Engineer: The target is a NUDIX hydrolase from Chloroflexota: MTPPCTLDDVRAALRLPAFDGPVAQRRMAPIARPMLRAAGRPEGPRLGAVLILLYCADDDLHVVLTQRPEYDGVHAGQVSCPGGRHEPPESLGQTALRETYEEIGVPPADVELLGQLTSLYVMPSDFEVHPFVGRYLGDGRPSFIPDTREVAAILEVPLRLLLDPATRAEEEMELRGGLRLPVPFFRVGEHRVWGATAMILSEFVERLREVQGTSESASHPM

The starting minibinder is: GIEETKEYYAAFLQLIGTEEPDLTEKQFKELEKFLEKNRKGKELTLKQIIQLIYIFLDEIESQ

Analyst: All structures and binding outcomes here are computed predictions, not measurements.

Engineer: Does lysine in place of the binder's Leu15 weaken or strengthen its grip?

Analyst: The predicted grip weakens. Leu15, in helix 1, rests against the target's Pro30, Leu175 and Leu181, whereas the mutant cannot be placed reliably on the target. That nonpolar patch probably suits a charge poorly. The starting sequence remains the working design.

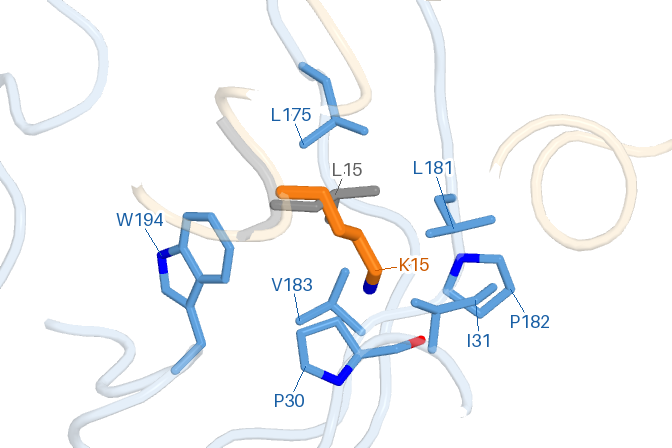
Lysine (orange) in place of Leu15 (gray), overlaid on the earlier pose, with target residues including Pro30, Leu175 and Leu181 in blue. Throughout, dashed lines are the polar contacts of just the one model drawn; the text follows the consensus of the predictions, so the two can differ.

Engineer: Should I expect aspartate in place of Glu19 to leave binding intact, or change it?

Analyst: Expect it to stay intact. This loop glutamate lies against the target's Val74, while the shorter aspartate only grazes Val74 and His75, suggesting that the contact contributes little. Glu19 stays.

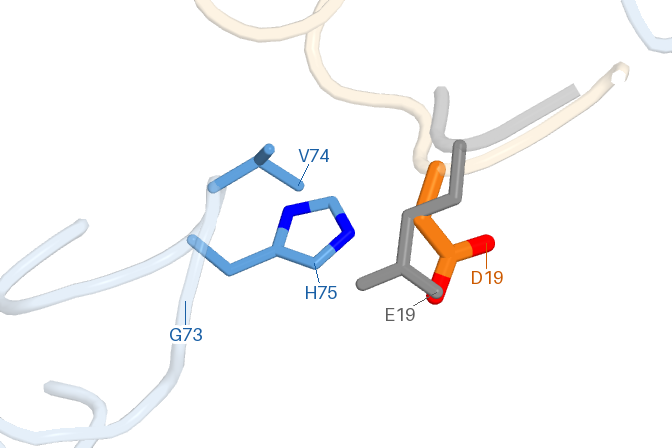
Aspartate in place of Glu19, beside the target's Gly73, Val74 and His75.

Engineer: What does valine in place of Ala11 do to binding?

Analyst: It weakens predicted binding. Ala11, in helix 1, sits against the target's Leu175, and with valine no dependable binding arrangement emerges. There may be too little room for a larger side chain, so alanine stays.

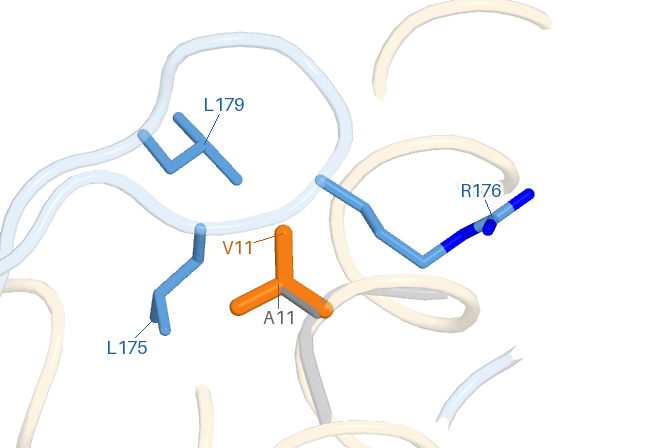
Valine in place of Ala11, overlaid on the earlier pose near the target's Leu175, Arg176 and Leu179.

Engineer: What happens to binding with glutamate in place of Ile16?

Analyst: It is predicted to go up. This helix 1 position keeps its contact with the target's Pro124 and gains a salt bridge to Arg33. Elsewhere, binder Ile55 meets target Pro34, and binder Thr18 loses its hydrogen bond to target Ser125. The charge pairing may help, but so may removing isoleucine. Glu16 enters the working design.

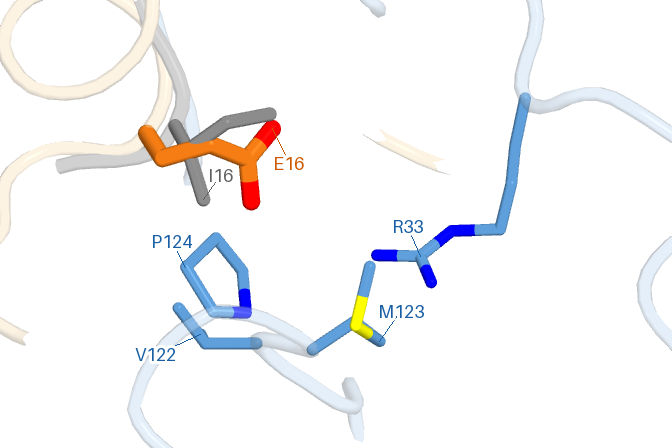
Glutamate in place of Ile16, with the target's Arg33 and Pro124.

Engineer: Does arginine in place of Lys47 loosen or tighten the grip?

Analyst: Neither, the modelled grip is essentially unchanged. Both side chains reach from helix 3 to the target's Ile31 and Leu181. Arginine adds hydrogen bonds to the target backbone at Pro30 and Pro182, without evident benefit. Lys47 stays.

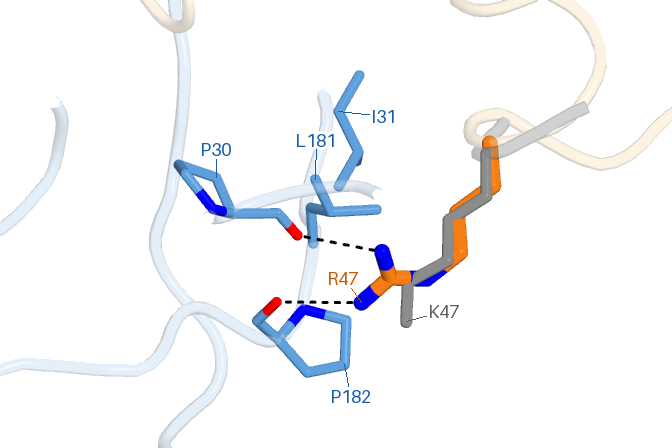
Arginine in place of Lys47, among the target's Pro30, Ile31, Leu181 and Pro182.

Engineer: Should I expect lysine in place of Ile55 to change binding?

Analyst: No, predicted binding stays intact. Ile55, in helix 3, touches the target's Pro34, while lysine finds no lasting partner. That contact seems dispensable, or is offset by new ones, such as binder Leu13 against target Pro124. The replacement is not kept.

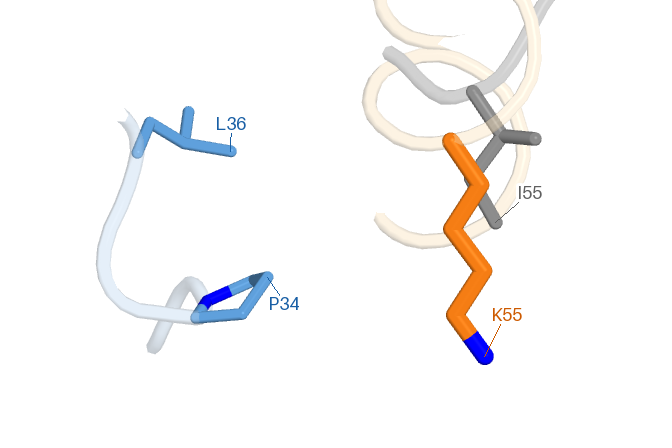
Lysine in place of Ile55, near the target's Pro34 and Leu36.

Engineer: What does arginine in place of Glu61 do?

Analyst: It strengthens computed binding. The helix 3 glutamate only brushes the target. Arginine lies against the target's Ala39 and Met123, hydrogen-bonds to Tyr121 and the Met123 backbone, and forms a salt bridge with Asp126. A long, positive hydrogen-bond donor plausibly suits these partners better than an acid does. Arg61 joins Glu16 in the working design.

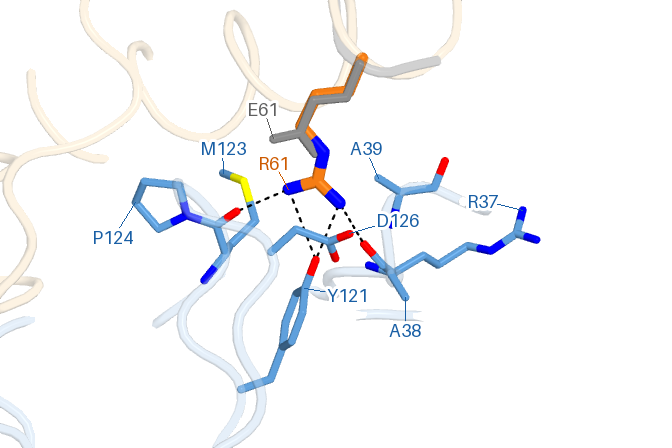
Arginine in place of Glu61, with the target's Ala39, Tyr121, Met123 and Asp126.

Engineer: What happens in the mutant with isoleucine in place of Thr18?

Analyst: Predicted binding drops sharply. Either loop residue contacts the target's Val122 and Pro124. However, binder Glu20 loses its salt bridge to target Arg46, and binder Arg61 loses target Ala39 and Tyr121, though other contacts form. Trading a hydroxyl for nonpolar bulk may shift the loop and disturb these pairings. Thr18 stays.

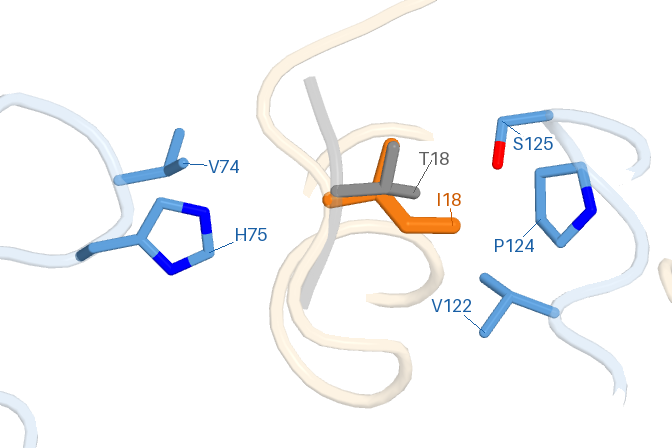
Isoleucine in place of Thr18, beside the target's Val122, Pro124 and Ser125.

Engineer: Does valine in place of Glu16 weaken or strengthen the grip?

Analyst: Neither, according to the prediction. Valine still touches the target's Pro124 but gives up the salt bridge to Arg33, while binder Thr18 regains its hydrogen bond to target Ser125. The bridge therefore looks nonessential here, and may not be why glutamate outdoes isoleucine. Glu16 is retained.

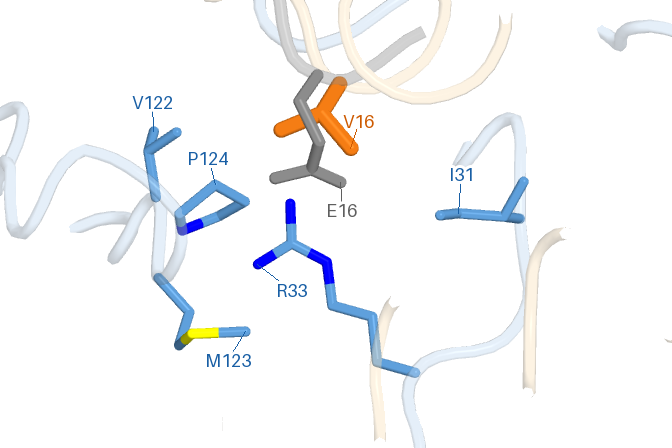
Valine in place of Glu16, with the target's Arg33 and Pro124.

Engineer: Should I expect glutamine in place of Ala11 to leave binding intact, or change it?

Analyst: Expect a large change for the worse. Glutamine trades alanine's contact with the target's Leu175 for a hydrogen bond to the Arg176 backbone. The binder's Glu7, Tyr8 and Leu15 lose their respective contacts with target Gly177, Leu179 and Pro30. Despite new contacts elsewhere, the longer side chain seems to disturb how helix 1 sits. Ala11 stays.

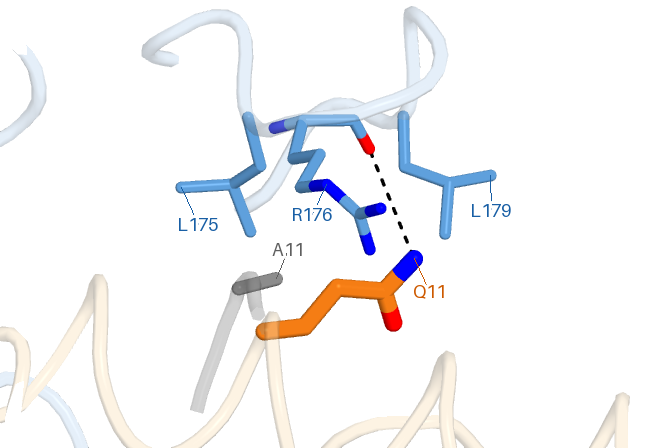
Glutamine in place of Ala11, near the target's Leu175, Arg176 and Leu179.

Engineer: What does proline in place of Gly17 do to binding?

Analyst: It greatly weakens modelled binding. The backbone of this loop glycine hydrogen-bonds to the target's His75. Proline instead presses against target Val122 and Ala196, and the His75 bonding passes to the backbones of binder Glu16 and Thr18. Proline is rigid and lacks an amide hydrogen, so it may force a less suitable loop shape. Gly17 stays.

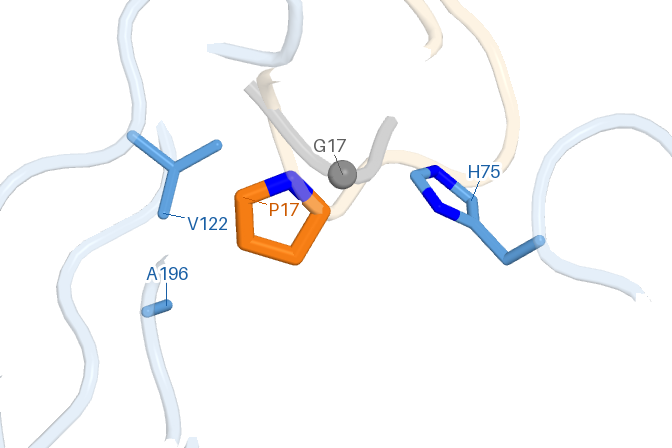
Proline in place of Gly17, with the target's His75, Val122 and Ala196.

Engineer: What happens with proline in place of Ile55?

Analyst: Binding is predicted to rise. In this background neither residue holds a steady contact with the target, so direct contacts do not explain it. Binder Lys47 gains hydrogen bonds to the target backbone at Pro30 and Pro182, and target Ile31 gains binder Leu15 as a partner while losing binder Ile50. Proline often bends helices and might reposition helix 3. Pro55 enters the working design.

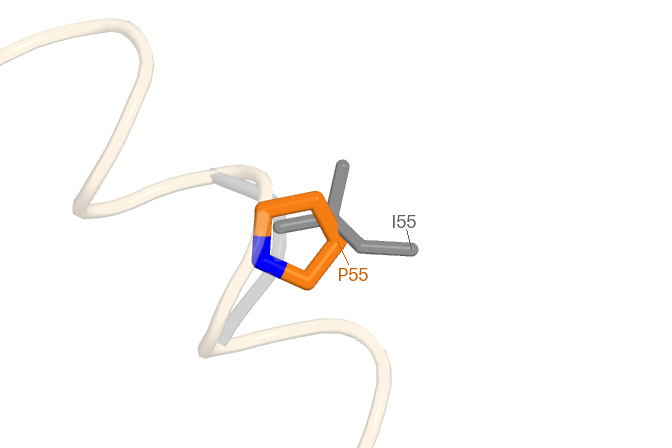
Proline in place of Ile55, with no target residue near enough to show.

Engineer: Does glutamine in place of Leu46 loosen or tighten the grip?

Analyst: Neither, the computed grip is about the same. Both helix 3 residues lie against the target's Leu179 and Leu181, so glutamine's methylene groups may stand in adequately for leucine. Leu46 stays.

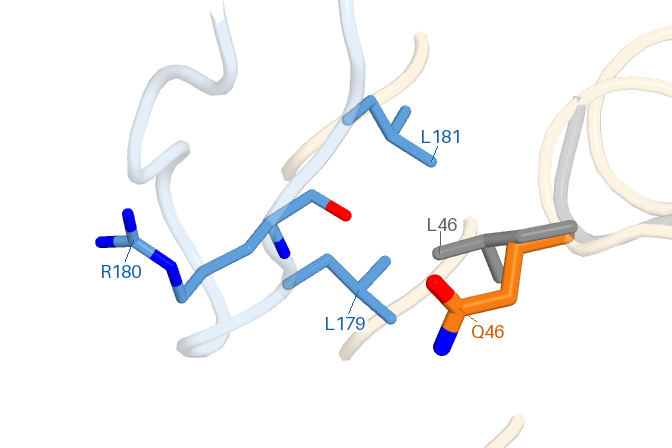
Glutamine in place of Leu46, beside the target's Leu179, Arg180 and Leu181.

Engineer: Should I expect phenylalanine in place of Glu19 to change binding?

Analyst: Yes, the predicted change is for the worse. Phenylalanine keeps the contact with the target's Val74, reaches Arg176 and removes a negative charge near Asp72. All that looks favorable, so the local contacts do not explain the decline. Binder Arg61 does lose its hydrogen bond to target Tyr121, but that also happens harmlessly with Gln46. Glu19 stays.

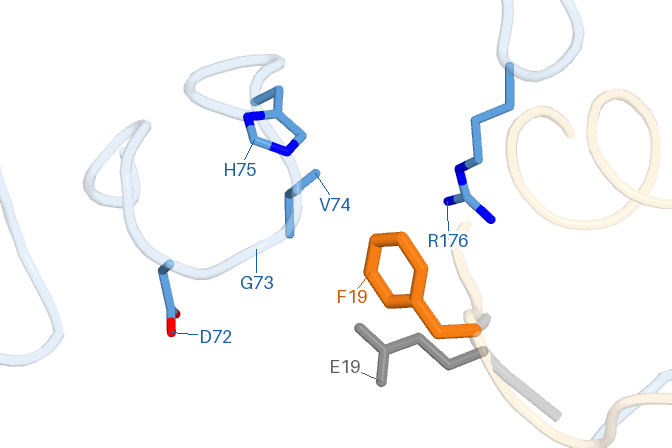
Phenylalanine in place of Glu19, near the target's Asp72, Val74 and Arg176.

Engineer: What does asparagine in place of Asp58 do?

Analyst: Nothing notable; predicted binding holds steady. The neutral amide preserves this helix 3 contact with the target's Met123 but loses a salt bridge to Arg37, which apparently adds little. Asp58 stays.

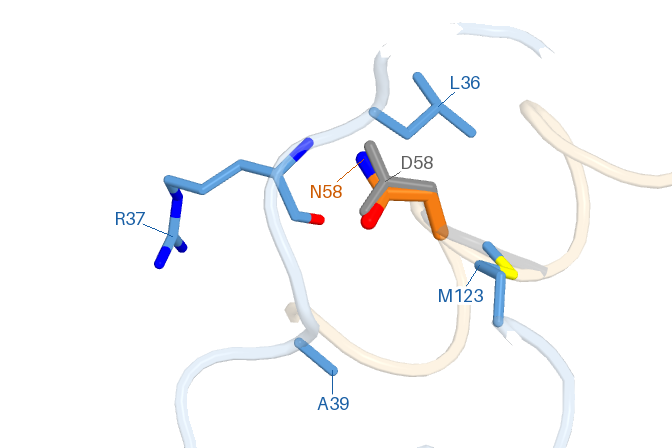
Asparagine in place of Asp58, with the target's Arg37 and Met123.

Engineer: What happens with tryptophan in place of Ala11?

Analyst: Modelled binding falls steeply. Tryptophan touches the target's Leu175, as alanine does, adds Leu179 and Leu181, and hydrogen-bonds to the Arg176 backbone, while binder Glu7 loses target Gly177. Since valine and glutamine also fare worse, bulk seems to cost more here than extra contacts repay. Ala11 stays.

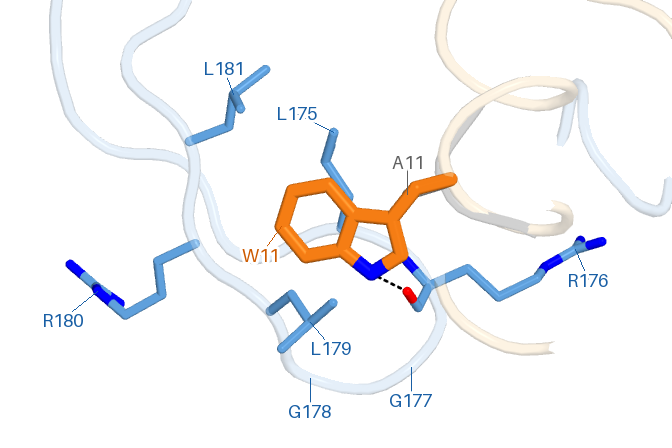
Tryptophan in place of Ala11, among the target's Leu175, Arg176, Leu179 and Leu181.

Engineer: Which design ranks best overall?

Analyst: The one carrying Glu16, Pro55 and Arg61, which has a confidently modelled interface and is predicted to bind far better than the start: GIEETKEYYAAFLQLEGTEEPDLTEKQFKELEKFLEKNRKGKELTLKQIIQLIYPFLDEIRSQ

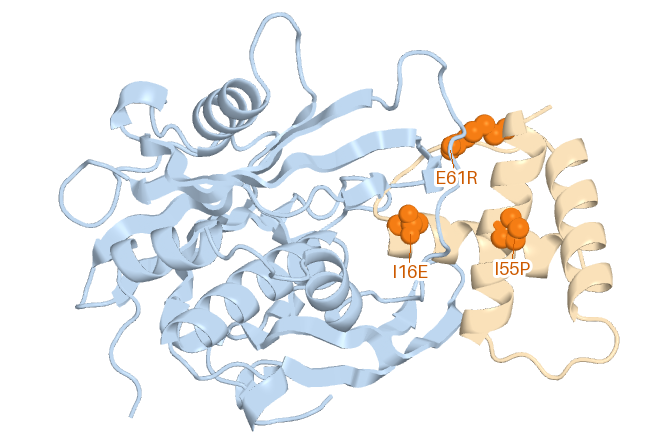
The whole final complex, with the target pale blue, the binder pale orange, and the Glu16, Pro55 and Arg61 side chains as orange spheres.

Engineer: What does this target want from a binder?

Analyst: The predictions favor a helix 1 with small Ala11 and nonpolar Leu15 against the target's Leu175 patch, followed by a loop with flexible Gly17 and small, polar Thr18. At binder position 16, beside target Pro124, glutamate outdoes isoleucine, and valine serves about as well as glutamate. In helix 3 they favor a long, positive Arg61 facing target Tyr121, Met123 and Asp126, along with Pro55, whose benefit appears indirect. Binder positions 46, 47 and 58 tolerate the replacements tried.

They argue against extra bulk at binder position 11, lysine at 15, proline at 17, isoleucine at 18 and phenylalanine at 19, even where the new side chain touches more of the target.